Client: The target is a Tll0287-like domain-containing protein from Bacteroidota.

Target sequence: MKVTKVNEAELLQSAIKWGNEISQEAQDQLISTLQNAISEKGVPGAIEFCNLEALPILKEVGDRYKVEIRRASFDYRNPEDKPRAYEEGILDTYVYNMENDLDSEPSVQKLENGEVLLYSKAIKIPSALCLNCHGQPGEEISPETMSKLDELYPEDKAKGHKIGDLRGMWSIRMPKNEVVKKIGS

Starting minibinder: MSKYEPILRYILQRMFKRRGVPPELIDEFFEENPGIAEAFYYNFERVLKLVERVAEKYRKAQQ

This is the structural model for those sequences.
């Protein structure tokens, strides 16, 4: 078995590039699923459908890339999105950047003595479509949608957002050996 | 004083708050961990470990 020697800068640079690709694909699938659900069931009906499908979608994409994909937020709707301890400080930097009108760039941290590379990227509310479920109650969020949210997410913290607000972050755990394999492809 | 200290201080205020640790202990954190403000961008896991240590000491002192 040959050991591929890769310098650290090349490894981190590739992890950034790969994480950008993975997060973009995951986002595209989530938005497409949301748009289709709204088209078929309306916004209130889409809440229930997307409640069932969002985590399975991230799991499927993650399995294909052999990584773990999460979305983490202090203002989580789904309790599974509550930040893990190692994600909190990164989210805190994104909150700082937002409050100081600074851009947040994707980044990579080393975890587990360098055996895991953690890719992170801030998630902002991209469009008015998102405000049907994340906007101002009684304005962007209809009473019927509110009722469904209260039923499915009694601890929901993801309302009152505007386009461009920090929603959370992508959090992608990449085994180092998978990033090395990507460099070789 | 490091130019990175303000952002780390902001982060520590939030991390301490989530753990019920008074923000007054932040100055002690910097005194006990010289150079941490220059390094934290590359080593959040170390910052987390140090914060957890402070939180544990504080909880024991409150017993």
């Amino acid at each position: 078995m040959k050991v591929t020697k890769v310098n650290e800068a090349e490894l981190l640079q590739s992890a950034i590039k790969w994480g950008n690709e993975i997060s973009q694909e995951a986002q595209d699938q989530l938005i497409s699923t949301l748009q289709n659900a709204i088209s078929e069931k309306g916004v209130p009906g889409a809440i229930e459908f997307c409640n069932l499908e969002a985590l399975p979608i991230l799991k499927e994409v993650g399995d294909r890339y052999k990584v773990e994909i999460r979305r983490a937020s202090f203002d989580y709707r789904n309790p599974e999105d509550k930040p893990r301890a190692y994600e909190e400080g990164i989210l805190d930097t994104y909150v700082y950047n937002m409050e100081n009108d600074l851009d947040s760039e994707p980044s990579v941290q080393k975890l587990e003595n360098g055996e895991v590379l953690l890719y992170s990227k801030a998630i902002k509310i991209p469009s008015a479509l998102c405000l049907n479920c994340h906007g101002q109650p009684g304005e962007e969020i209809s009473p019927e949608t509110m009722s469904k949210l209260d039923e499915l997410y009694p601890e929901d913290k993801a309302k009152g957002h505007k386009i461009g607000d920090l929603r959370g972050m992508w959090s992608i755990r990449m085994p180092k050996n998978e990033v090395v394999k990507k460099i070789g492809s | 004083m490091s130019k990175y200290e303000p952002i780390l201080r902001y982060i520590l205020q939030r991390m301490f708050k989530r753990r019920g640790v008074p923000p007054e202990l932040i100055d002690e954190f910097f005194e006990e961990n010289p150079g941490i403000a220059e390094a934290f961008y590359y080593n959040f896991e170390r910052v987390l470990k140090l914060v957890e240590r402070v939180a544990e000491k504080y909880r024991k002192a409150q017993q």

Consultant: All the structures and effects we discuss are computational predictions of the interface, not measurements.

Client: In the binder's first helix, Ile7 and Tyr10 lie against target Tyr96, and Tyr10 hydrogen-bonds to target Glu99. Does mutating Ile7 to Val and Tyr10 to Phe weaken binding?

Consultant: No, it is predicted to strengthen it. Val7 keeps its contact, while Phe10 rests on target Val95, Tyr96 and Glu99. Nonpolar packing may matter more here than the lost hydrogen bond, though either mutation could be responsible. This variant becomes the parent.

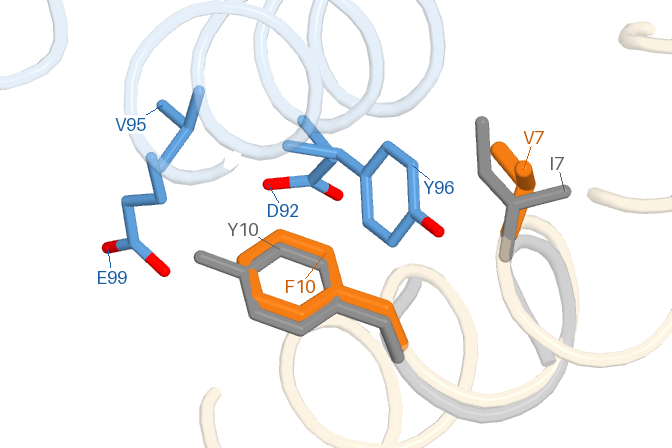
Tyr10 to Phe and Ile7 to Val near target Val95, Tyr96 and Glu99, with old side chains gray, new ones orange and target residues blue. Dashes in these pictures mark polar contacts in a single prediction; the description keeps to bonds found in a majority of the models.

Client: In that helix, Pro6 grazes target Tyr96, and Ile11 sits on target Asp92 and Thr93. What is your best estimate for Pro6 to Arg with Ile11 to Val?

Consultant: Binding strengthens, by this estimate. Both positions keep their contacts, and binder Phe44 gains one with target Thr93. A smaller residue at 11 may let the binder settle closer, or losing proline may steady the helix. Both mutations carry forward.

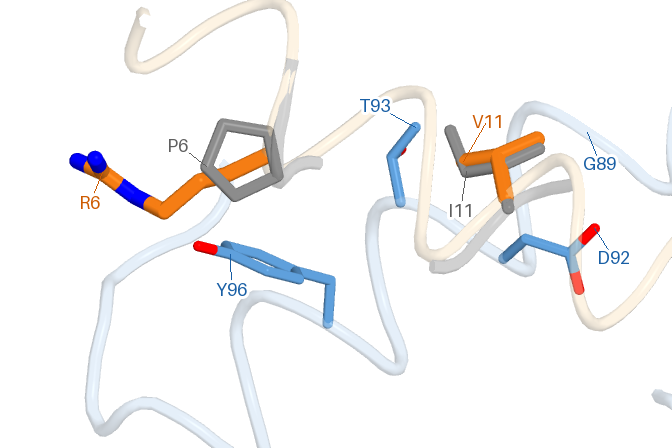
Ile11 to Val and Pro6 to Arg, with target Asp92, Thr93 and Tyr96.

Client: Arg6 brushes target Tyr96. Further along, Arg14 forms a salt bridge with target Asp92, and Arg18 with target Glu88 and Asp92. What happens with Arg6 to His, Arg14 to Val and Arg18 to Thr?

Consultant: Predicted binding gets much weaker, with no reliable docked arrangement. Valine and threonine are short and uncharged, so the likely cost is losing the bridges to that acidic patch.

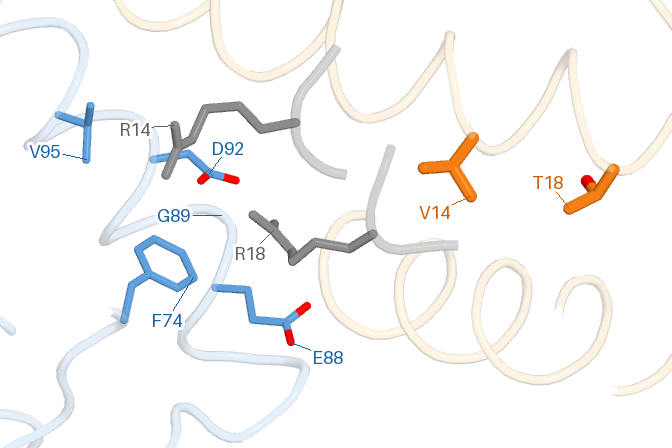
Arg18 to Thr and Arg14 to Val, overlaid on the parent's pose by target Glu88 and Asp92.

Client: Phe10 covers target Val95, Tyr96 and Glu99, Arg14 pairs with target Asp92, and Tyr41, in the third helix, makes a backbone hydrogen bond to target Gln109. Your verdict on Phe10 to Val, Arg14 to Pro and Tyr41 to Asn?

Consultant: Very unfavourable; predicted binding drops, and the binder's placement is uncertain. Valine offers less packing surface, while proline removes a charge and probably disrupts the helix. Their effects can't be separated from that of Asn41.

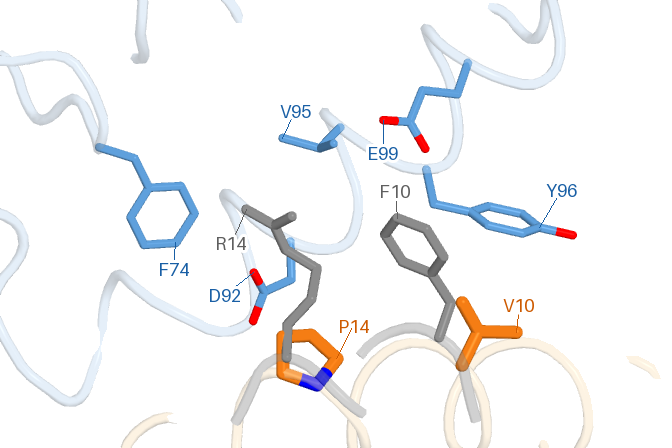
Phe10 to Val and Arg14 to Pro, with target Asp92, Val95 and Tyr96.

Client: Besides its salt bridges, Arg18 leans on target Phe74. Loop residue Asn43 has a backbone hydrogen bond to target Gln109. Up, down or flat after Arg18 to Gly and Asn43 to Ala?

Consultant: Far down in the prediction, with no dependable binding position. Glycine supplies neither charge nor side-chain packing, which again suggests Arg18 matters, although Ala43 may contribute.

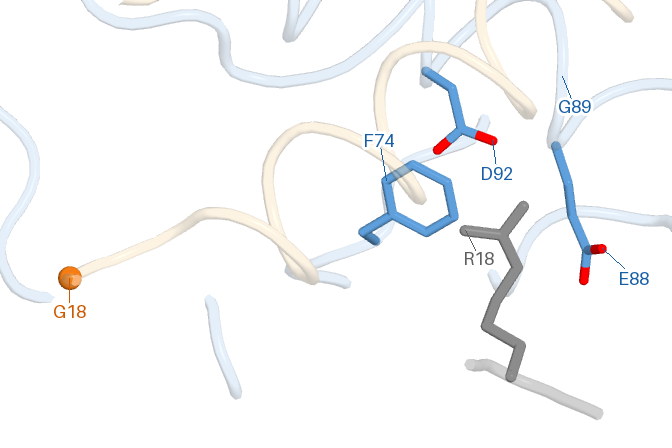
Arg18 to Gly, overlaid on the parent's pose by target Phe74, Glu88 and Asp92.

Client: Tyr42, in the third helix, skims target Gln109 and Lys110. Leu48, in the fourth, rests on target Ala85. Would Tyr42 to Arg with Leu48 to Val make the binder better?

Consultant: Probably not; it looks much worse. Val48 still reaches target Ala85 and Arg42 grazes target Gln109, but binder Asn43 and Phe44 lose their backbone hydrogen bonds to Gln109. That segment may have shifted against the target's strand.

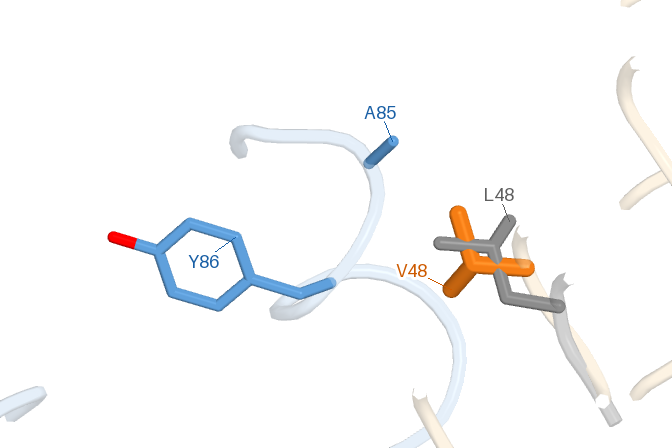
Leu48 to Val, with target Ala85 and Tyr86.

Client: Lys3, in the first helix, has no steady contact. In the fourth, Phe44 sits on target Gly89, Ile90, Thr93 and Gln109, while Glu45 touches target Leu111 and hydrogen-bonds to target Glu112's backbone. Do Lys3 to Glu, Phe44 to Leu and Glu45 to Asp weaken binding?

Consultant: No, together they strengthen predicted binding. Glu3 gains a hydrogen bond to target Tyr96. Leu44 keeps its predecessor's contacts except Thr93, and Asp45 keeps only Leu111. The new bond or a better fit for leucine could explain the gain. This is now the parent.

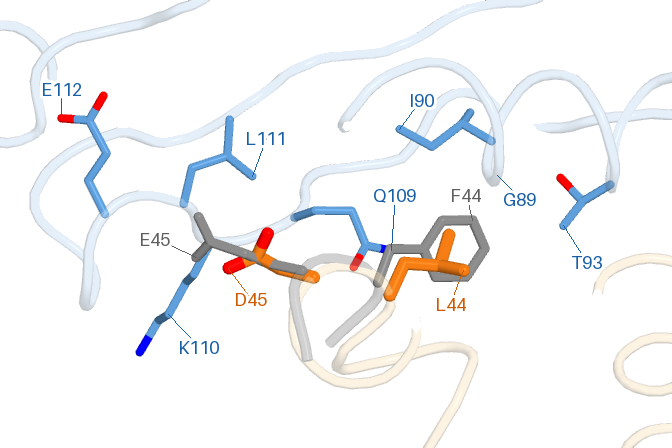
Phe44 to Leu and Glu45 to Asp, with target Gly89, Ile90, Gln109 and Leu111.

Client: Arg6 now lies against target Tyr96, third-helix Phe40 against target Thr93, and Asp45 against target Leu111. How do you estimate Arg6 to Leu, Phe40 to Thr and Asp45 to Met?

Consultant: Binding weakens sharply, by this estimate, and no convincing complex emerges. Losing the Phe40 ring may leave a gap over target Thr93, but three contact sites change at once.

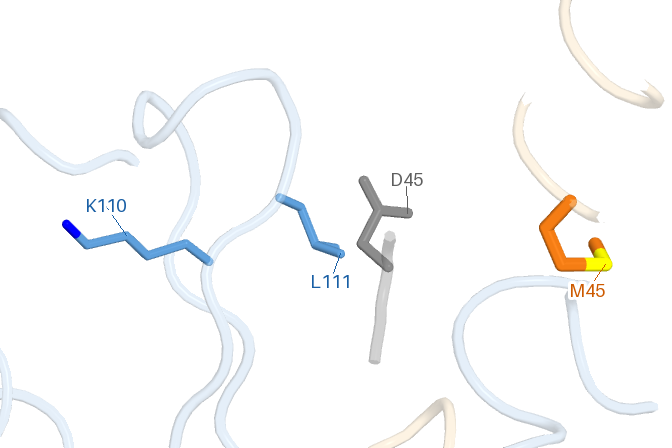
Asp45 to Met, overlaid on the parent's pose by target Lys110 and Leu111.

Client: Glu31, in the second helix, has no lasting target contact, whereas Phe40 meets target Thr93. What happens with Glu31 to Arg and Phe40 to Tyr?

Consultant: Predicted binding gets weaker. Arg31 makes no steady contact, while Tyr40 hydrogen-bonds to target Thr93 and the backbone of target Gly89. Those bonds may not repay the cost of taking a hydroxyl out of water.

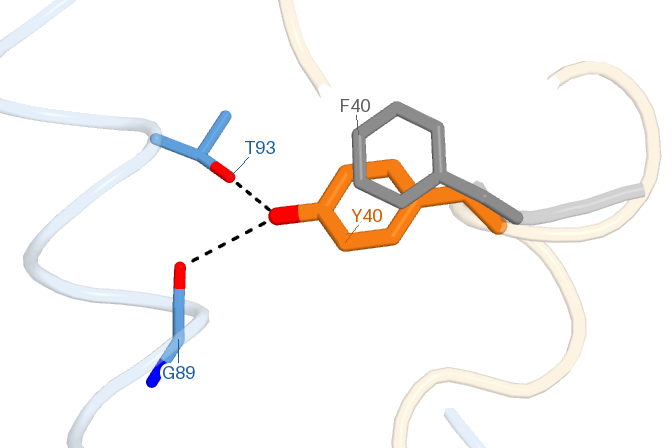
Phe40 to Tyr, with target Gly89 and Thr93.

Client: Tyr42 only brushes target Gln109, and fourth-helix Val47 has no steady partner on the target. Your verdict on Tyr42 to Gln with Val47 to Ile?

Consultant: Strongly unfavourable; computed binding goes down. Both positions engage the target much as before, and binder Tyr41 gains contact with target Thr93. The contacts don't explain this drop.

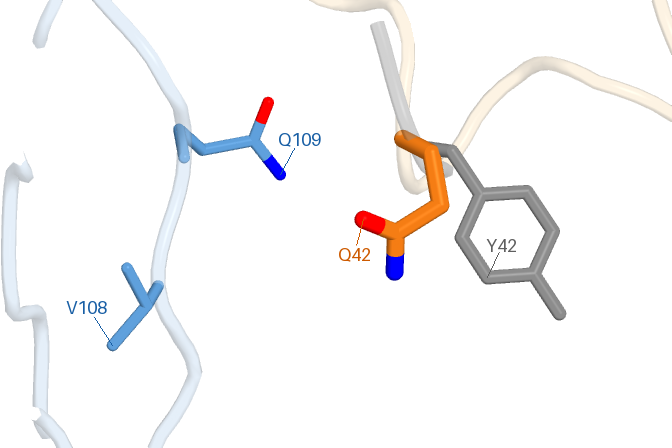
Tyr42 to Gln, with target Val108 and Gln109.

Client: Phe40 rests on target Thr93, and Asn43 now just grazes target Gln109. Up, down or flat for Phe40 to Tyr with Asn43 to Gln?

Consultant: Down, as modelled. Tyr40 only skims target Gly89, and Gln43 has no steady contact. The first helix gains some packing, but binder Phe10 loses target Glu99, Leu44 loses target Ile90, and Tyr41 loses its bond to target Gln109. Both Tyr40 variants fare worse, suggesting phenylalanine fits better.

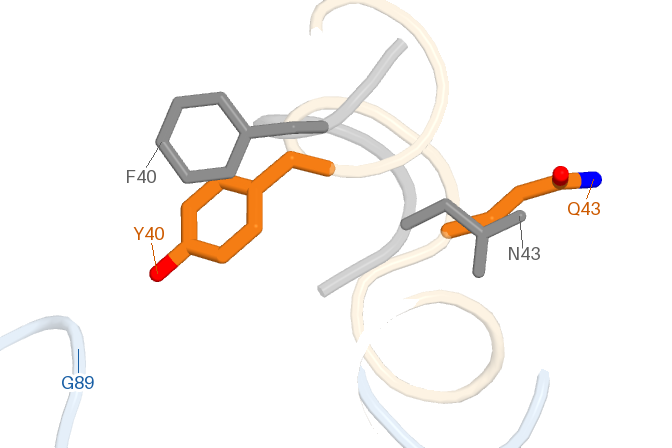
Phe40 to Tyr and Asn43 to Gln near target Gly89, with the parent overlaid on the variant's pose.

Client: Pro23, in the second helix, has no regular target contact, and Tyr42 brushes target Gln109. Would Pro23 to Ala with Tyr42 to Gln make the binder better?

Consultant: Probably not; it looks about unchanged, so the parent stays. Neither new residue steadily touches the target. Since Gln42 is tolerated here, the earlier drop may reflect Ile47 or that particular pairing.

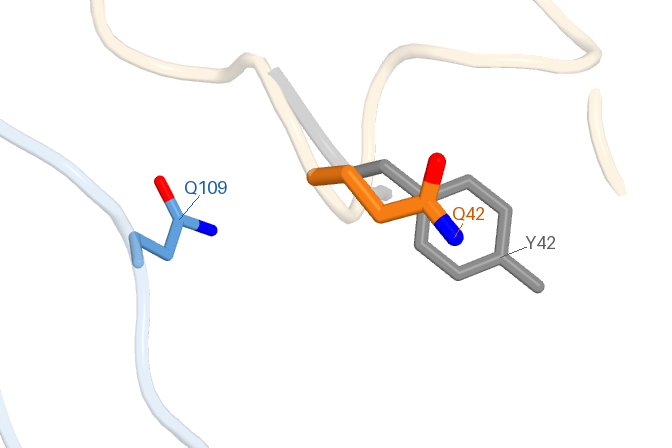
Tyr42 to Gln, beside target Gln109.

Client: Asn43 lightly touches target Gln109, and Leu48 sits on target Ala85. Does Asn43 to Gly with Leu48 to Lys weaken binding?

Consultant: Yes, in the prediction it does. Gly43 loses its contact, while Lys48 still reaches target Ala85. Glycine may loosen the loop, and a charged lysine may suit that nonpolar spot less well.

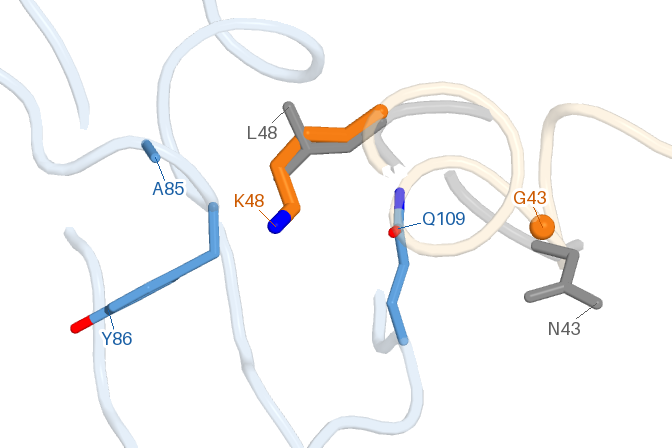
Leu48 to Lys and Asn43 to Gly, with target Ala85, Tyr86 and Gln109.

Client: Val11 contacts target Asp92 and Thr93, and Asp45 contacts target Leu111. What is your estimate for Val11 to Ile with Asp45 to Glu, both starting residues?

Consultant: Binding weakens, by this estimate, although those contacts persist and Glu45 regains its hydrogen bond to target Glu112's backbone. The contacts offer no explanation, but at least one of the shorter side chains seems to fit better.

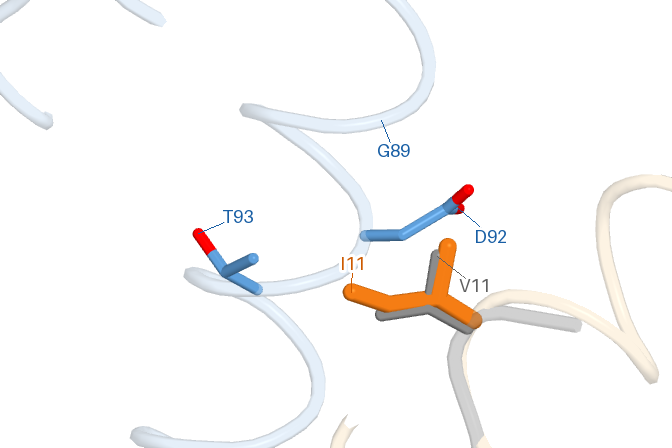
Val11 to Ile, with target Gly89, Asp92 and Thr93.

Client: Phe10 lies across target Val95, Tyr96 and Glu99, and Arg18 bridges target Glu88 and Asp92. What happens with Phe10 to Leu and Arg18 to His?

Consultant: Predicted binding gets far weaker, with no trustworthy docking. Histidine is shorter than arginine and mostly neutral, so it probably cannot sustain those bridges. Losing the flat ring at 10 may add to the cost.

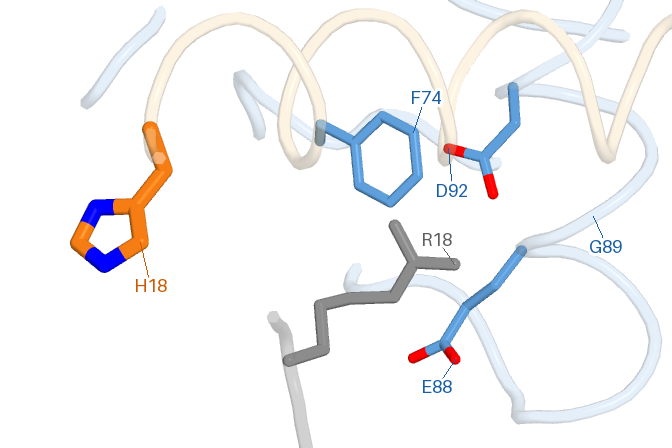
Arg18 to His, overlaid on the parent's pose by target Phe74, Glu88 and Asp92.

Client: Third-helix Ala39 and fourth-helix Lys60 lack steady target contacts, while Tyr41 has its backbone bond to target Gln109. Your verdict on Ala39 to Gly, Tyr41 to Glu and Lys60 to Arg?

Consultant: Neutral; predicted binding is roughly flat, and the parent stays. Gly39 and Arg60 add no lasting contacts. Glu41 keeps the bond, presumably because it doesn't need the tyrosine ring.

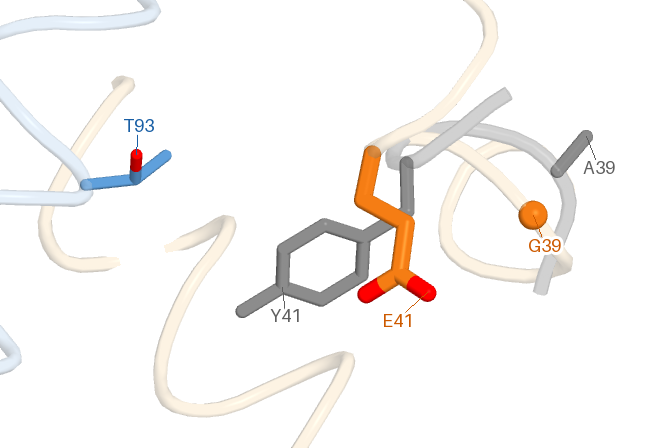
Tyr41 to Glu and Ala39 to Gly, with target Thr93.

Client: Tyr41 bonds to target Gln109 through the backbone, and Asn43 grazes the same residue. Up, down or flat after Tyr41 to Glu with Asn43 to Gln?

Consultant: Steeply down in the prediction, with no reliable placement. Glu41 is tolerated in the previous variant, so suspicion falls on Gln43 or the combination. Every variant replacing Asn43 fares worse, perhaps because asparagine shapes this loop.

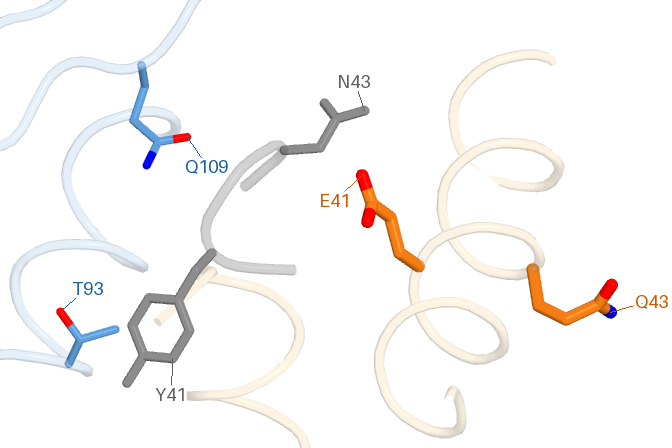
Tyr41 to Glu and Asn43 to Gln, overlaid on the parent's pose by target Thr93 and Gln109.

Client: Which design is best overall?

Consultant: The current parent, which carries Lys3 to Glu, Pro6 to Arg, Ile7 to Val, Tyr10 to Phe, Ile11 to Val, Phe44 to Leu and Glu45 to Asp. Its interface is confidently modelled, and its predicted binding is far better than the starting design's.

Final sequence: MSEYERVLRFVLQRMFKRRGVPPELIDEFFEENPGIAEAFYYNLDRVLKLVERVAEKYRKAQQ

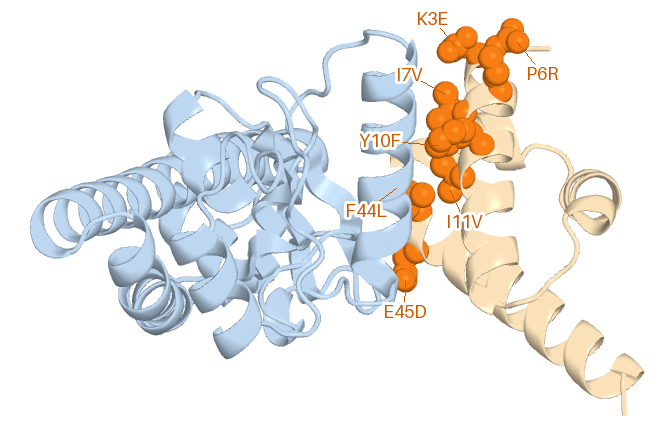
The whole final complex, with the target pale blue, the binder pale orange and side chains that differ from the start as orange spheres.

Client: What does this target want from a binder?

Consultant: The predictions favour long, positive side chains facing target Glu88 and Asp92, supplied by binder Arg14, Arg18 and Arg19. Along the same target helix, they favour Phe10 and compact valines at 7 and 11 covering the stretch from Asp92 to Glu99, with binder Glu3 and Arg6 meeting target Tyr96.

They also favour nonpolar packing by binder Phe40 on target Thr93, Leu44 on target Gly89 and Ile90, and Leu48 on target Ala85. At the target's strand, they favour backbone bonds from binder positions 41 and 44 to Gln109, a short Asp45 beside target Leu111, and keeping binder Asn43.

They argue against replacing Arg14 or Arg18 with short, uncharged residues, shrinking Phe10, putting polar groups at 40, or swapping Leu48 for valine or lysine. An extra hydrogen bond does not guarantee better predicted binding. Because every variant combines mutations, each single-position preference remains an inference.